# Designing a minibinder against an AsnC family regulator

An exposed β-strand edge poses a double chemical problem: its backbone needs hydrogen-bond partners in the right register, while the side chains around it need complementary shape and charge. On this bacterial AsnC family transcriptional regulator, such an edge lay beside a helix, on a surface mixing hydrophobic residues with arginines.

Target sequence: MELDAIDIKILRILQTEGRIRSIELAERVGLSPTPCARRVKMLEDEGVITGYAARVDQTKLGYMINIFVSVELEKQASENLKQFEEEIDKFEEVVECYLMTGSQDFLLKVVATDLMAFEKFLQEKLTRIPTIRAVRSRFALRSIVERNALPSPQRPSKK

Starting minibinder: EDLLNLIKLLKKDESVEEILDKIVDYYKEKFKEYEKENKDIEIKLSGDGDIEKLEMEFKIKNGKKRDLRKIFEDLQNVLEIWRYLYKKEKKQ

Folding the sequences together gives this model.
């Protein structure tokens, strides 16, 4: 699906103002309400817009610490990777998980109320996955940027 | 206990860098003792007194269960002291 300039403008606005009223969105992108609603619906149907959700300040929920966890698995069949992925999906403390290049297999972002809670997560949940060889934890000192809005794509130049 | 003595140092008119160096030195020695008792763990704590250069990492090889609570209490204390010093420096 190719995005035109109006689609990009819709996406820019919705990524920061998800509760904007349809009439206001249409005005800001230069459309009447019906064509604008059709474009938004198409972006949703095509999976460009994956959903709408509130943004929450994690510290207001008591999650005061972000921990970035590197997990090394035993070097074995791809089944070990699938088992790890299935287990990690069960842990709500894990808010991001990436398969990484290099010698480290997975990188997790874990949220915790404090490091005692993280210790409990480590002992009772993460290290119970038997294919894990080692875990390395780095503790974020400050959150500098946590951006939900993606940059707008540039228009293709001629050529 | 030893943490109370460190808190008293935080109340002196010392620079953030001087206090941070003392905190890092104190906990570095405690973490070395934990590593001697447990060869499966590795704890990094380093800094040059620069509030922006604190390194703190914890690594464990998976194997047998261990009581890690004291270690994580100490890691928590380092983090909390760092947060206090960071706020103090920003008040200037």
């Amino acid at each position: 699906m190719e995005l035109d300039a109006i689609d990009i403008k819709i996406l820019r606005i919705l990524q920061t103002e998800g509760r904007i009223r349809s009439i206001e969105l249409a005005e800001r992108v230069g459309l009447s309400p019906t064509p604008c609603a059709r474009r938004v619906k198409m972006l949703e149907d095509e999976g460009v817009i994956t959903g709408y959700a509130a943004r929450v300040d994690q510290t207001k929920l008591g999650y005061m610490i972000n921990i970035f966890v590197s997990v090394e698995l035993e070097k074995q069949a791809s089944e070990n990777l699938k088992q790890f992925e299935e287990e990690i999906d069960k842990f709500e403390e894990v808010v991001e998980c990436y398969l990484m290049t290099g010698s480290q297999d997975f990188l997790l972002k874990v949220v915790a109320t404090d490091l005692m809670a993280f210790e409990k997560f480590l002992q009772e949940k993460l290290t119970r996955i038997p294919t894990i060889r080692a875990v390395r934890s780095r503790f974020a000192l400050r959150s500098i940027v946590e951006r939900n809005a993606l940059p707008s794509p540039q228009r293709p130049s001629k050529k | 206990e030893d943490l109370l003595n460190l808190i008293k140092l935080l109340k002196k008119d010392e620079s953030v860098e001087e206090i941070l160096d003392k905190i890092v030195d104190y906990y570095k020695e405690k973490f070395k003792e934990y590593e001697k008792e447990n060869k499966d763990i590795e704890i990094k704590l380093s800094g040059d007194g620069d509030i922006e250069k604190l390194e703190m990492e914890f690594k464990i090889k998976n194997g047998k269960k261990r009581d890690l609570r004291k270690i994580f209490e100490d890691l928590q204390n380092v983090l909390e002291i760092w947060r206090y010093l960071y706020k103090k420096e920003k008040k200037q």

The binder laid its second strand along the target's Arg133 to Phe139 and set its third helix against the region around Leu115. All structures here, and all gains, losses and ties, were estimated by computation rather than measured. Each design was built on the current lead, initially the starting sequence, and compared with it. Residues numbered above 100 belong to the target; lower numbers belong to the binder unless marked otherwise.

1. The first design combined L20M, K22M, E52D and N62L. Only Asn62, in a loop, had engaged the target, hydrogen-bonding to the backbones of Thr127, Ile132 and Arg133. Predicted binding was essentially unchanged, and the lead stayed. Leu62 kept the backbone bond to Arg133 and lay against all three residues, so nonpolar contact may have compensated for the lost side-chain bonds.

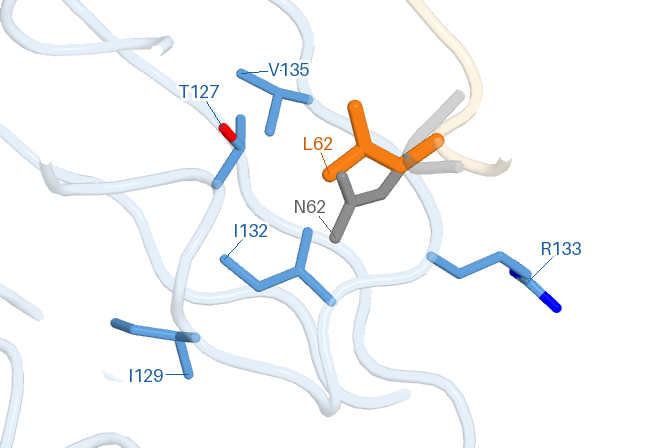
N62L near target Thr127, Ile132 and Arg133, with the old side chain gray, the new one orange and target residues blue. These views use one predicted model apiece and draw its polar contacts as dashes; the text counts only contacts that most of the models share.

2. Next came K59R and E73D. Lys59, on the second strand, had rested against Arg136, and Glu73, on the third helix, against Met116. The pair was predicted to diminish binding and was dropped. Arg59 gained a salt bridge to the target's Glu72, while the shorter Asp73 hardly reached Met116. Placing one guanidinium group beside another may have been costly, but neither edit was tested alone.

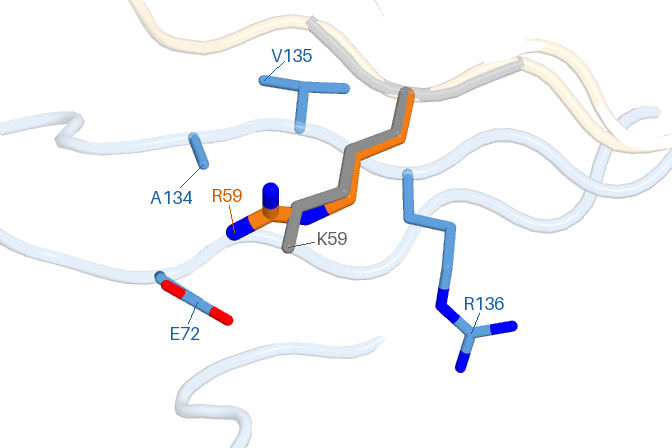
K59R with target Glu72 and Arg136.

3. F58P and Y86H replaced two aromatic residues. Phe58 had paired its backbone with Ser137 and leaned on Phe139; Tyr86 had hydrogen-bonded to Arg142. Predicted binding was sharply reduced, and the design was discarded. No reliable complex emerged. Proline lacks a backbone NH and fits poorly in a sheet, making disrupted strand pairing a plausible cause, although His86 may have contributed.

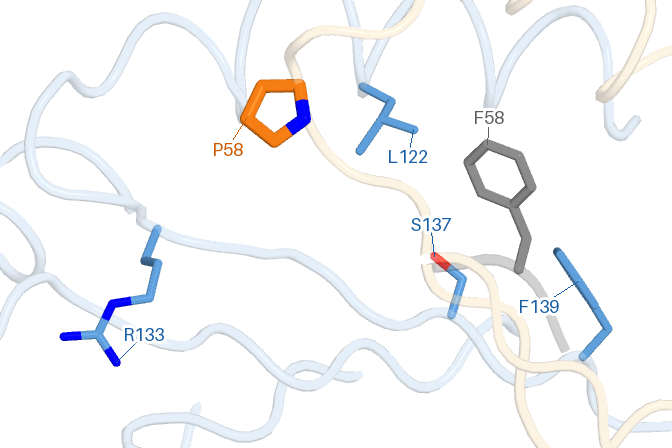
F58P laid onto the lead's pose, near target Ser137 and Phe139.

4. This design carried M56I, F58M, K59Q and L68Q. Met56 and Phe58 had both touched Phe139, Lys59 had touched Arg136, and Leu68 had lain against Glu119 and Gln123. It was predicted to bind more weakly and was set aside. Ile56 and Met58 still reached Phe139, and the glutamines hydrogen-bonded to their predecessors' partners. Exposed hydrogen bonds compete with water, so they may not have repaid the loss of hydrophobic surface.

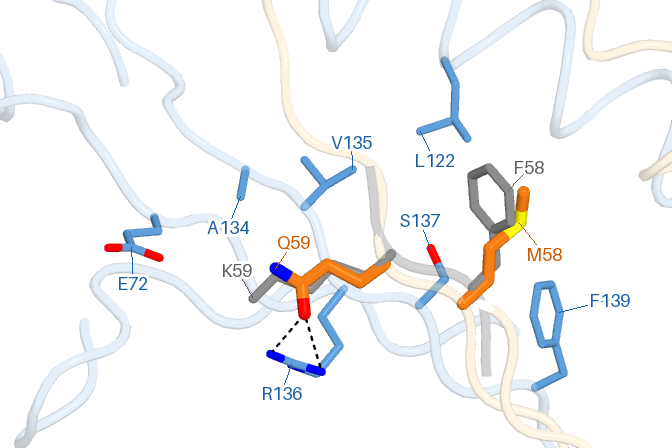
F58M and K59Q with target Arg136, Ser137 and Phe139.

5. L3I, I60M, E73Q and W82M were made together. Leu3 lay outside the interface, Ile60 had paired its backbone with Val135, Glu73 had touched Met116, and Trp82 had covered Leu141 and Arg142. The set was predicted to be harmless but offered no gain, so it was not kept. Met60 added side-chain contact with Val135, while Gln73 only grazed Met116 and Met82 retained just Leu141. Either these changes offset one another or each mattered little.

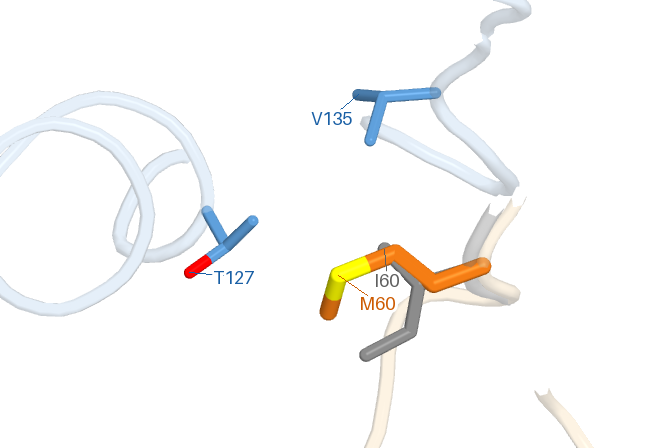
I60M with target Thr127 and Val135.

6. F58Y added a hydroxyl to the ring beside Phe139, and K65E reversed a positive charge close to Arg128. The combination was predicted to be very harmful and was rejected. The binder could not be placed with confidence. Since the charge reversal should have relieved repulsion, one suspect was a hydroxyl forced into nonpolar surroundings, but the two effects could not be separated.

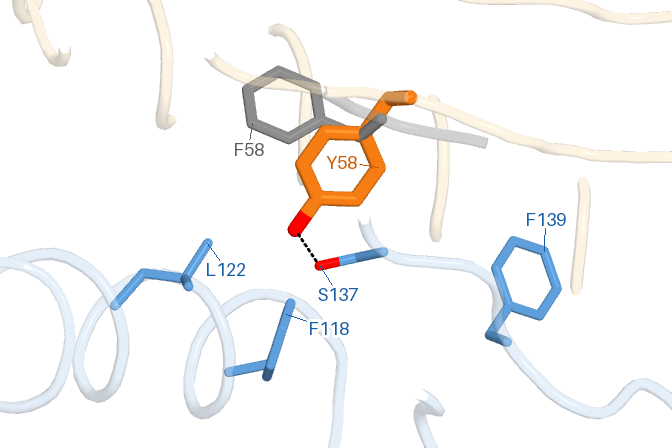
F58Y near target Phe118, Leu122 and Phe139.

7. K65N removed that same charge near Arg128, while L75I altered a helix residue touching Phe139. Predicted binding was reduced, leaving the lead in place. Asn65 brushed Gln123 and Ile75 reached both Leu115 and Phe139, but Leu79 lost the target's Ile65 and Arg83 lost its bond to the target's Met64 backbone. The β-branched isoleucine may have shifted how the helix sat.

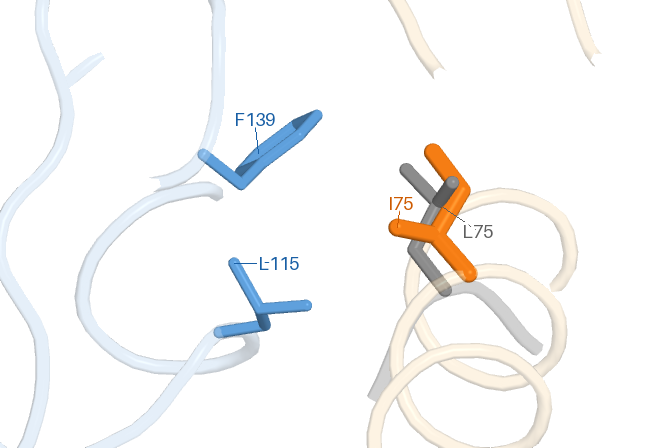
L75I with target Leu115 and Phe139.

8. E52A changed a loop residue with no lasting target contact, and W82Y changed the ring spanning Leu141 and Arg142. This design was predicted to bind more weakly and went no further. Tyr82 touched only Leu141, while Arg83 gained a bond to that residue's backbone. Met82 had also given up Arg142 in design 5 without a net penalty, so the contacts did not fully explain the decline.

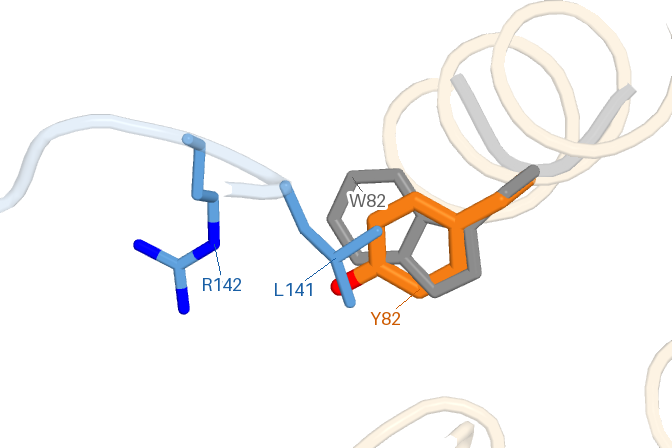
W82Y with target Leu141 and Arg142.

9. F58L and K59F edited neighbors on the strand, which had faced Phe139 and Arg136 respectively. Together they were predicted to diminish binding, and neither was retained. Leu58 preserved the Ser137 pairing and the Phe139 contact, and Phe59 spread across Ala134 and Arg136. However, Asn62 lost its bonds to Thr127 and Ile132. A smaller residue at 58 may have seated the strand less well, masking any benefit at 59.

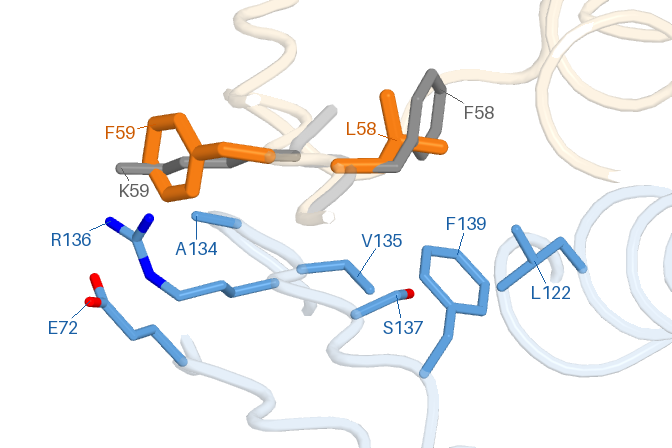
F58L and K59F with target Ala134, Arg136 and Phe139.

10. This design joined K59E, N62L, K65E and F72L. The lysines had sat by Arg136 and Arg128, Asn62 had bonded to the Thr127 and Ile132 backbones, and Phe72 had nestled among Leu115, Phe118, Glu119 and Leu122. Predicted binding was greatly reduced, and the lead stood. Glu59 formed a salt bridge with Arg136, but Glu57 lost its own, and Glu65 found no partner. Leu62 behaved as in design 1. Leu72 reached only Glu119, and Leu68 lost its contacts, suggesting that an underfilled hydrophobic patch had loosened the helix.

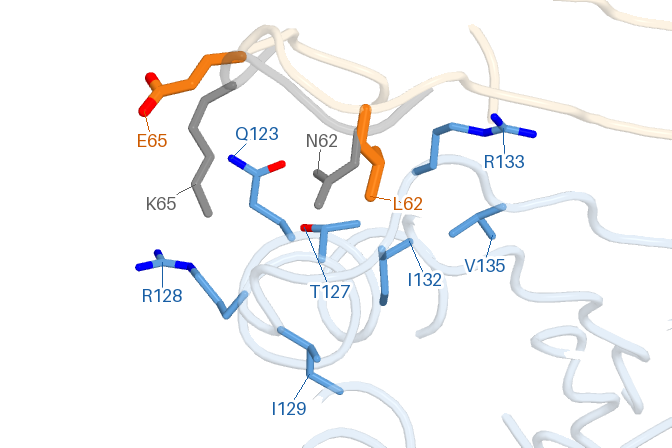
N62L and K65E near target Thr127, Arg128 and Arg133.

11. The edits here were E57R, F58L, R66L and Q76V. Glu57 had formed a salt bridge with Arg136, Phe58 had touched Phe139, Arg66 had bonded through its backbone to Gln123, and Gln76 had bonded to the Leu115 backbone. They were predicted to diminish binding severely and were abandoned. No dependable pose was found. Arg57 would have put positive charge beside Arg136 and Arg138, and valine could not supply Gln76's hydrogen bond; either might have contributed.

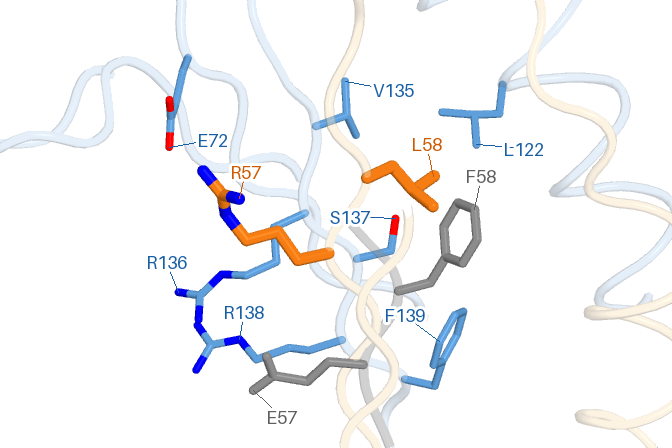
E57R and F58L laid onto the lead's pose, near target Arg136, Arg138 and Phe139.

12. E52P, M56L, L68H and F72Y followed. Glu52 had been free of the target, Met56 had touched Phe139, Leu68 had met Glu119 and Gln123, and Phe72 had filled the patch around Leu115. The design was predicted to bind far more weakly and was not adopted. The binder shifted: Pro52 met Leu141, and Leu56 took over Phe58's pairing with Ser137. His68 scarcely touched Glu119, and Tyr72 lost Leu115 and Leu122. Both a slipped strand register and added polarity on the helix were plausible causes.

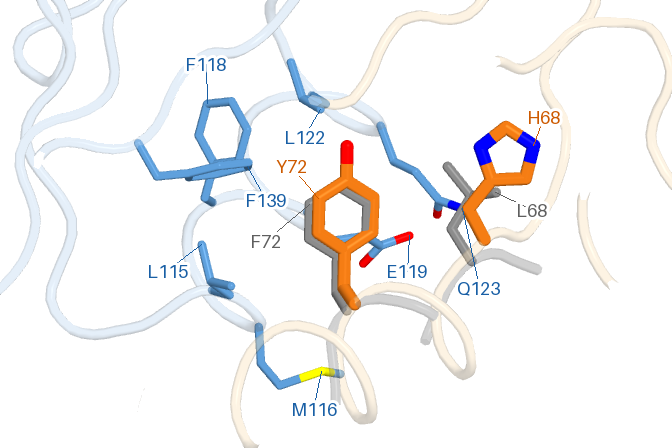
F72Y and L68H with target Leu115, Phe118, Glu119 and Leu122.

13. E57Y replaced the acid beside Arg136 and Arg138, and W82Y again replaced the ring over Leu141 and Arg142. The pair was predicted to be harmful, so the lead was kept. Tyr57 lay against Arg136 without a salt bridge, and Tyr82 again touched only Leu141. Lost charge pairing might have mattered, but W82Y had already appeared in a weaker prediction without E57Y.

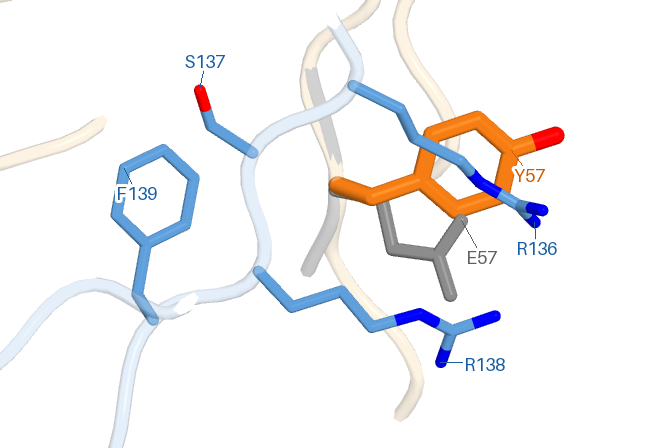
E57Y with target Arg136 and Arg138.

14. I60T, R69M, Q76R and R83A came next. Ile60 had paired with Val135, Arg69 had touched Met116, and Gln76 and Arg83 had bonded to the backbones of the target's Leu115 and Met64. Predicted binding was much reduced, and all four were dropped. Thr60 kept its pairing, but Met69 hardly met Met116, Arg76 touched Leu115 without bonding, and Ala83 made no contact. The helix had probably lost anchors that positioned it.

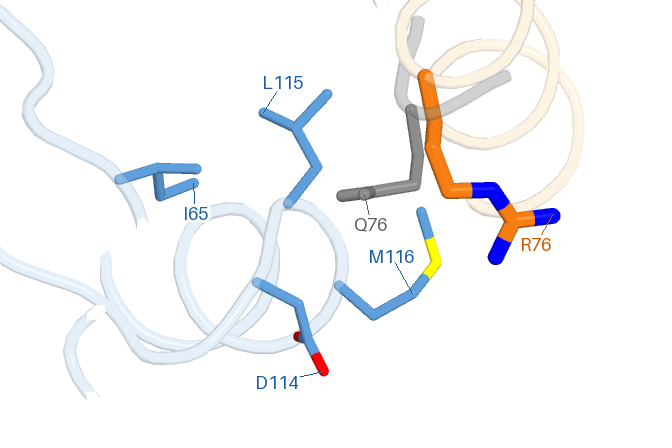
Q76R with target Asp114, Leu115 and Met116.

15. D21Q changed a residue away from the interface, and K59Y replaced the lysine lying against Arg136. This design was predicted to boost binding and became the current lead. Tyr59 covered Ala134 as well as Arg136, while Gln21 stayed clear of the target. An uncharged aromatic ring probably suited the arginine's flat face better than another cation did. Phe59 had made the same contacts in design 9, but there it came with F58L.

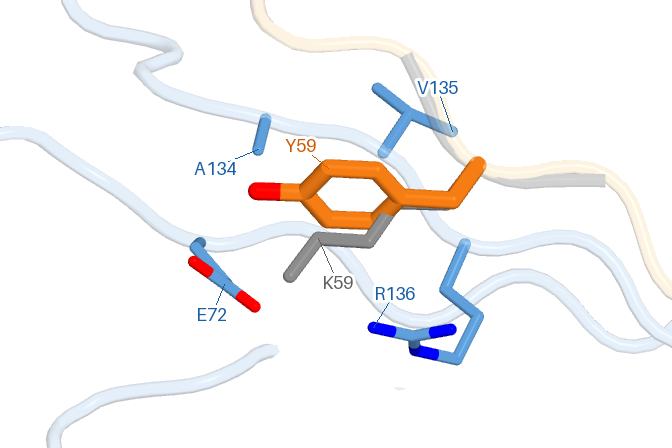
K59Y with target Ala134 and Arg136.

16. E57Y, F58E, L68Y and Q76H were applied to the new lead. There, Glu57 formed salt bridges with Arg136 and Arg138, Phe58 touched Leu122 and Phe139, Leu68 met Glu119 and Gln123, and Gln76 bonded to Leu115. The set was predicted to be highly harmful and was rejected. No trustworthy complex was obtained. Burying a carboxylate among hydrophobic residues while removing the neighboring salt bridges was a likely explanation.

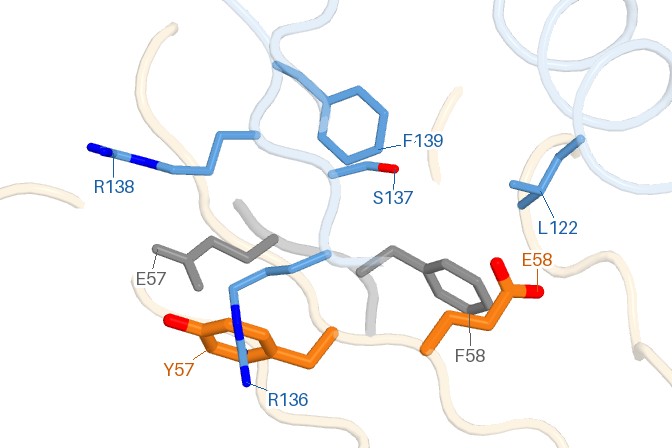
F58E and E57Y laid onto the lead's pose, near target Leu122, Arg136, Arg138 and Phe139.

17. This design combined I60M, N62V, E73K and K88Y. Ile60 had paired with Val135, Asn62 had bonded to Thr127, Ile132 and Arg133, Glu73 had touched Met116, and Lys88 had made no lasting contact. Predicted binding was improved, and the design became the current lead. Met60 added side-chain contact with Val135, and Val62 lay against Asn62's former partners, with both backbone pairings intact. Lys73 still touched Met116, and Tyr88 remained off the interface. Better nonpolar fit along the strand may have helped, but no edit was isolated, and I60M had earlier appeared in a neutral design.

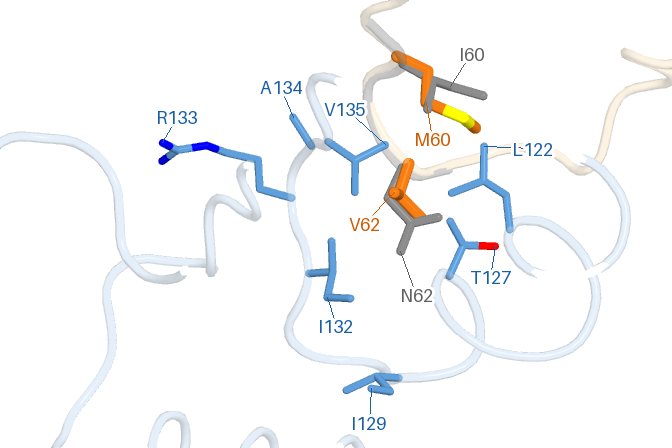
N62V and I60M with target Thr127, Ile132, Arg133 and Val135.

Design 17 was the best overall, carrying D21Q, K59Y, I60M, N62V, E73K and K88Y. Its interface was modelled with confidence, and it was predicted to bind more tightly than the starting design.

Final sequence: EDLLNLIKLLKKDESVEEILQKIVDYYKEKFKEYEKENKDIEIKLSGDGDIEKLEMEFYMKVGKKRDLRKIFKDLQNVLEIWRYLYKYEKKQ

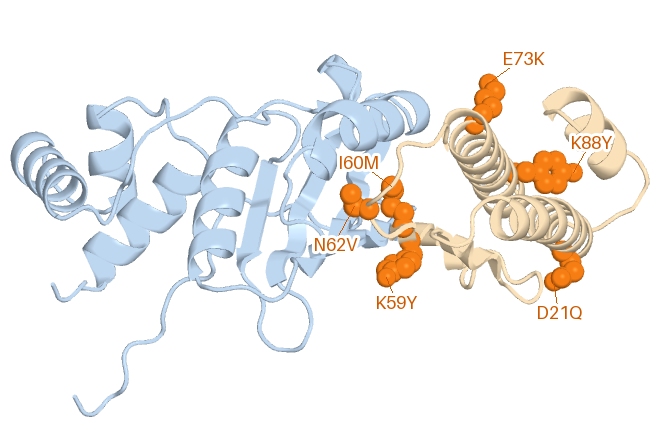
The final complex, with the target pale blue, the binder pale orange and side chains that differ from the start shown as orange spheres.

Although edits always came in groups, the predictions favored a consistent pattern. Binder positions 58, 60 and 62 maintained backbone pairing with the target's Ser137, Val135 and Arg133. Along that strand, the preferred side chains were an acid at 57 for Arg136 and Arg138, phenylalanine at 58 against Phe139, and tyrosine at 59 over Ala134 and Arg136. Methionine at 60 and valine at 62 fitted well.

On the third helix, the predictions favored leucine at 68, phenylalanine at 72 to fill the hydrophobic patch, and Gln76 and Arg83 to bond with the target's backbone. Trp82 and Tyr86 covered Arg142 in the best design, while position 73 accepted more than one long polar residue.

The changes to avoid, by these predictions, were replacing Phe58 or Phe72, even conservatively, removing the acid at 57, and stripping the helix of its hydrogen-bonding anchors. New salt bridges or the removal of a like charge were never enough to improve a design that also disturbed other contacts.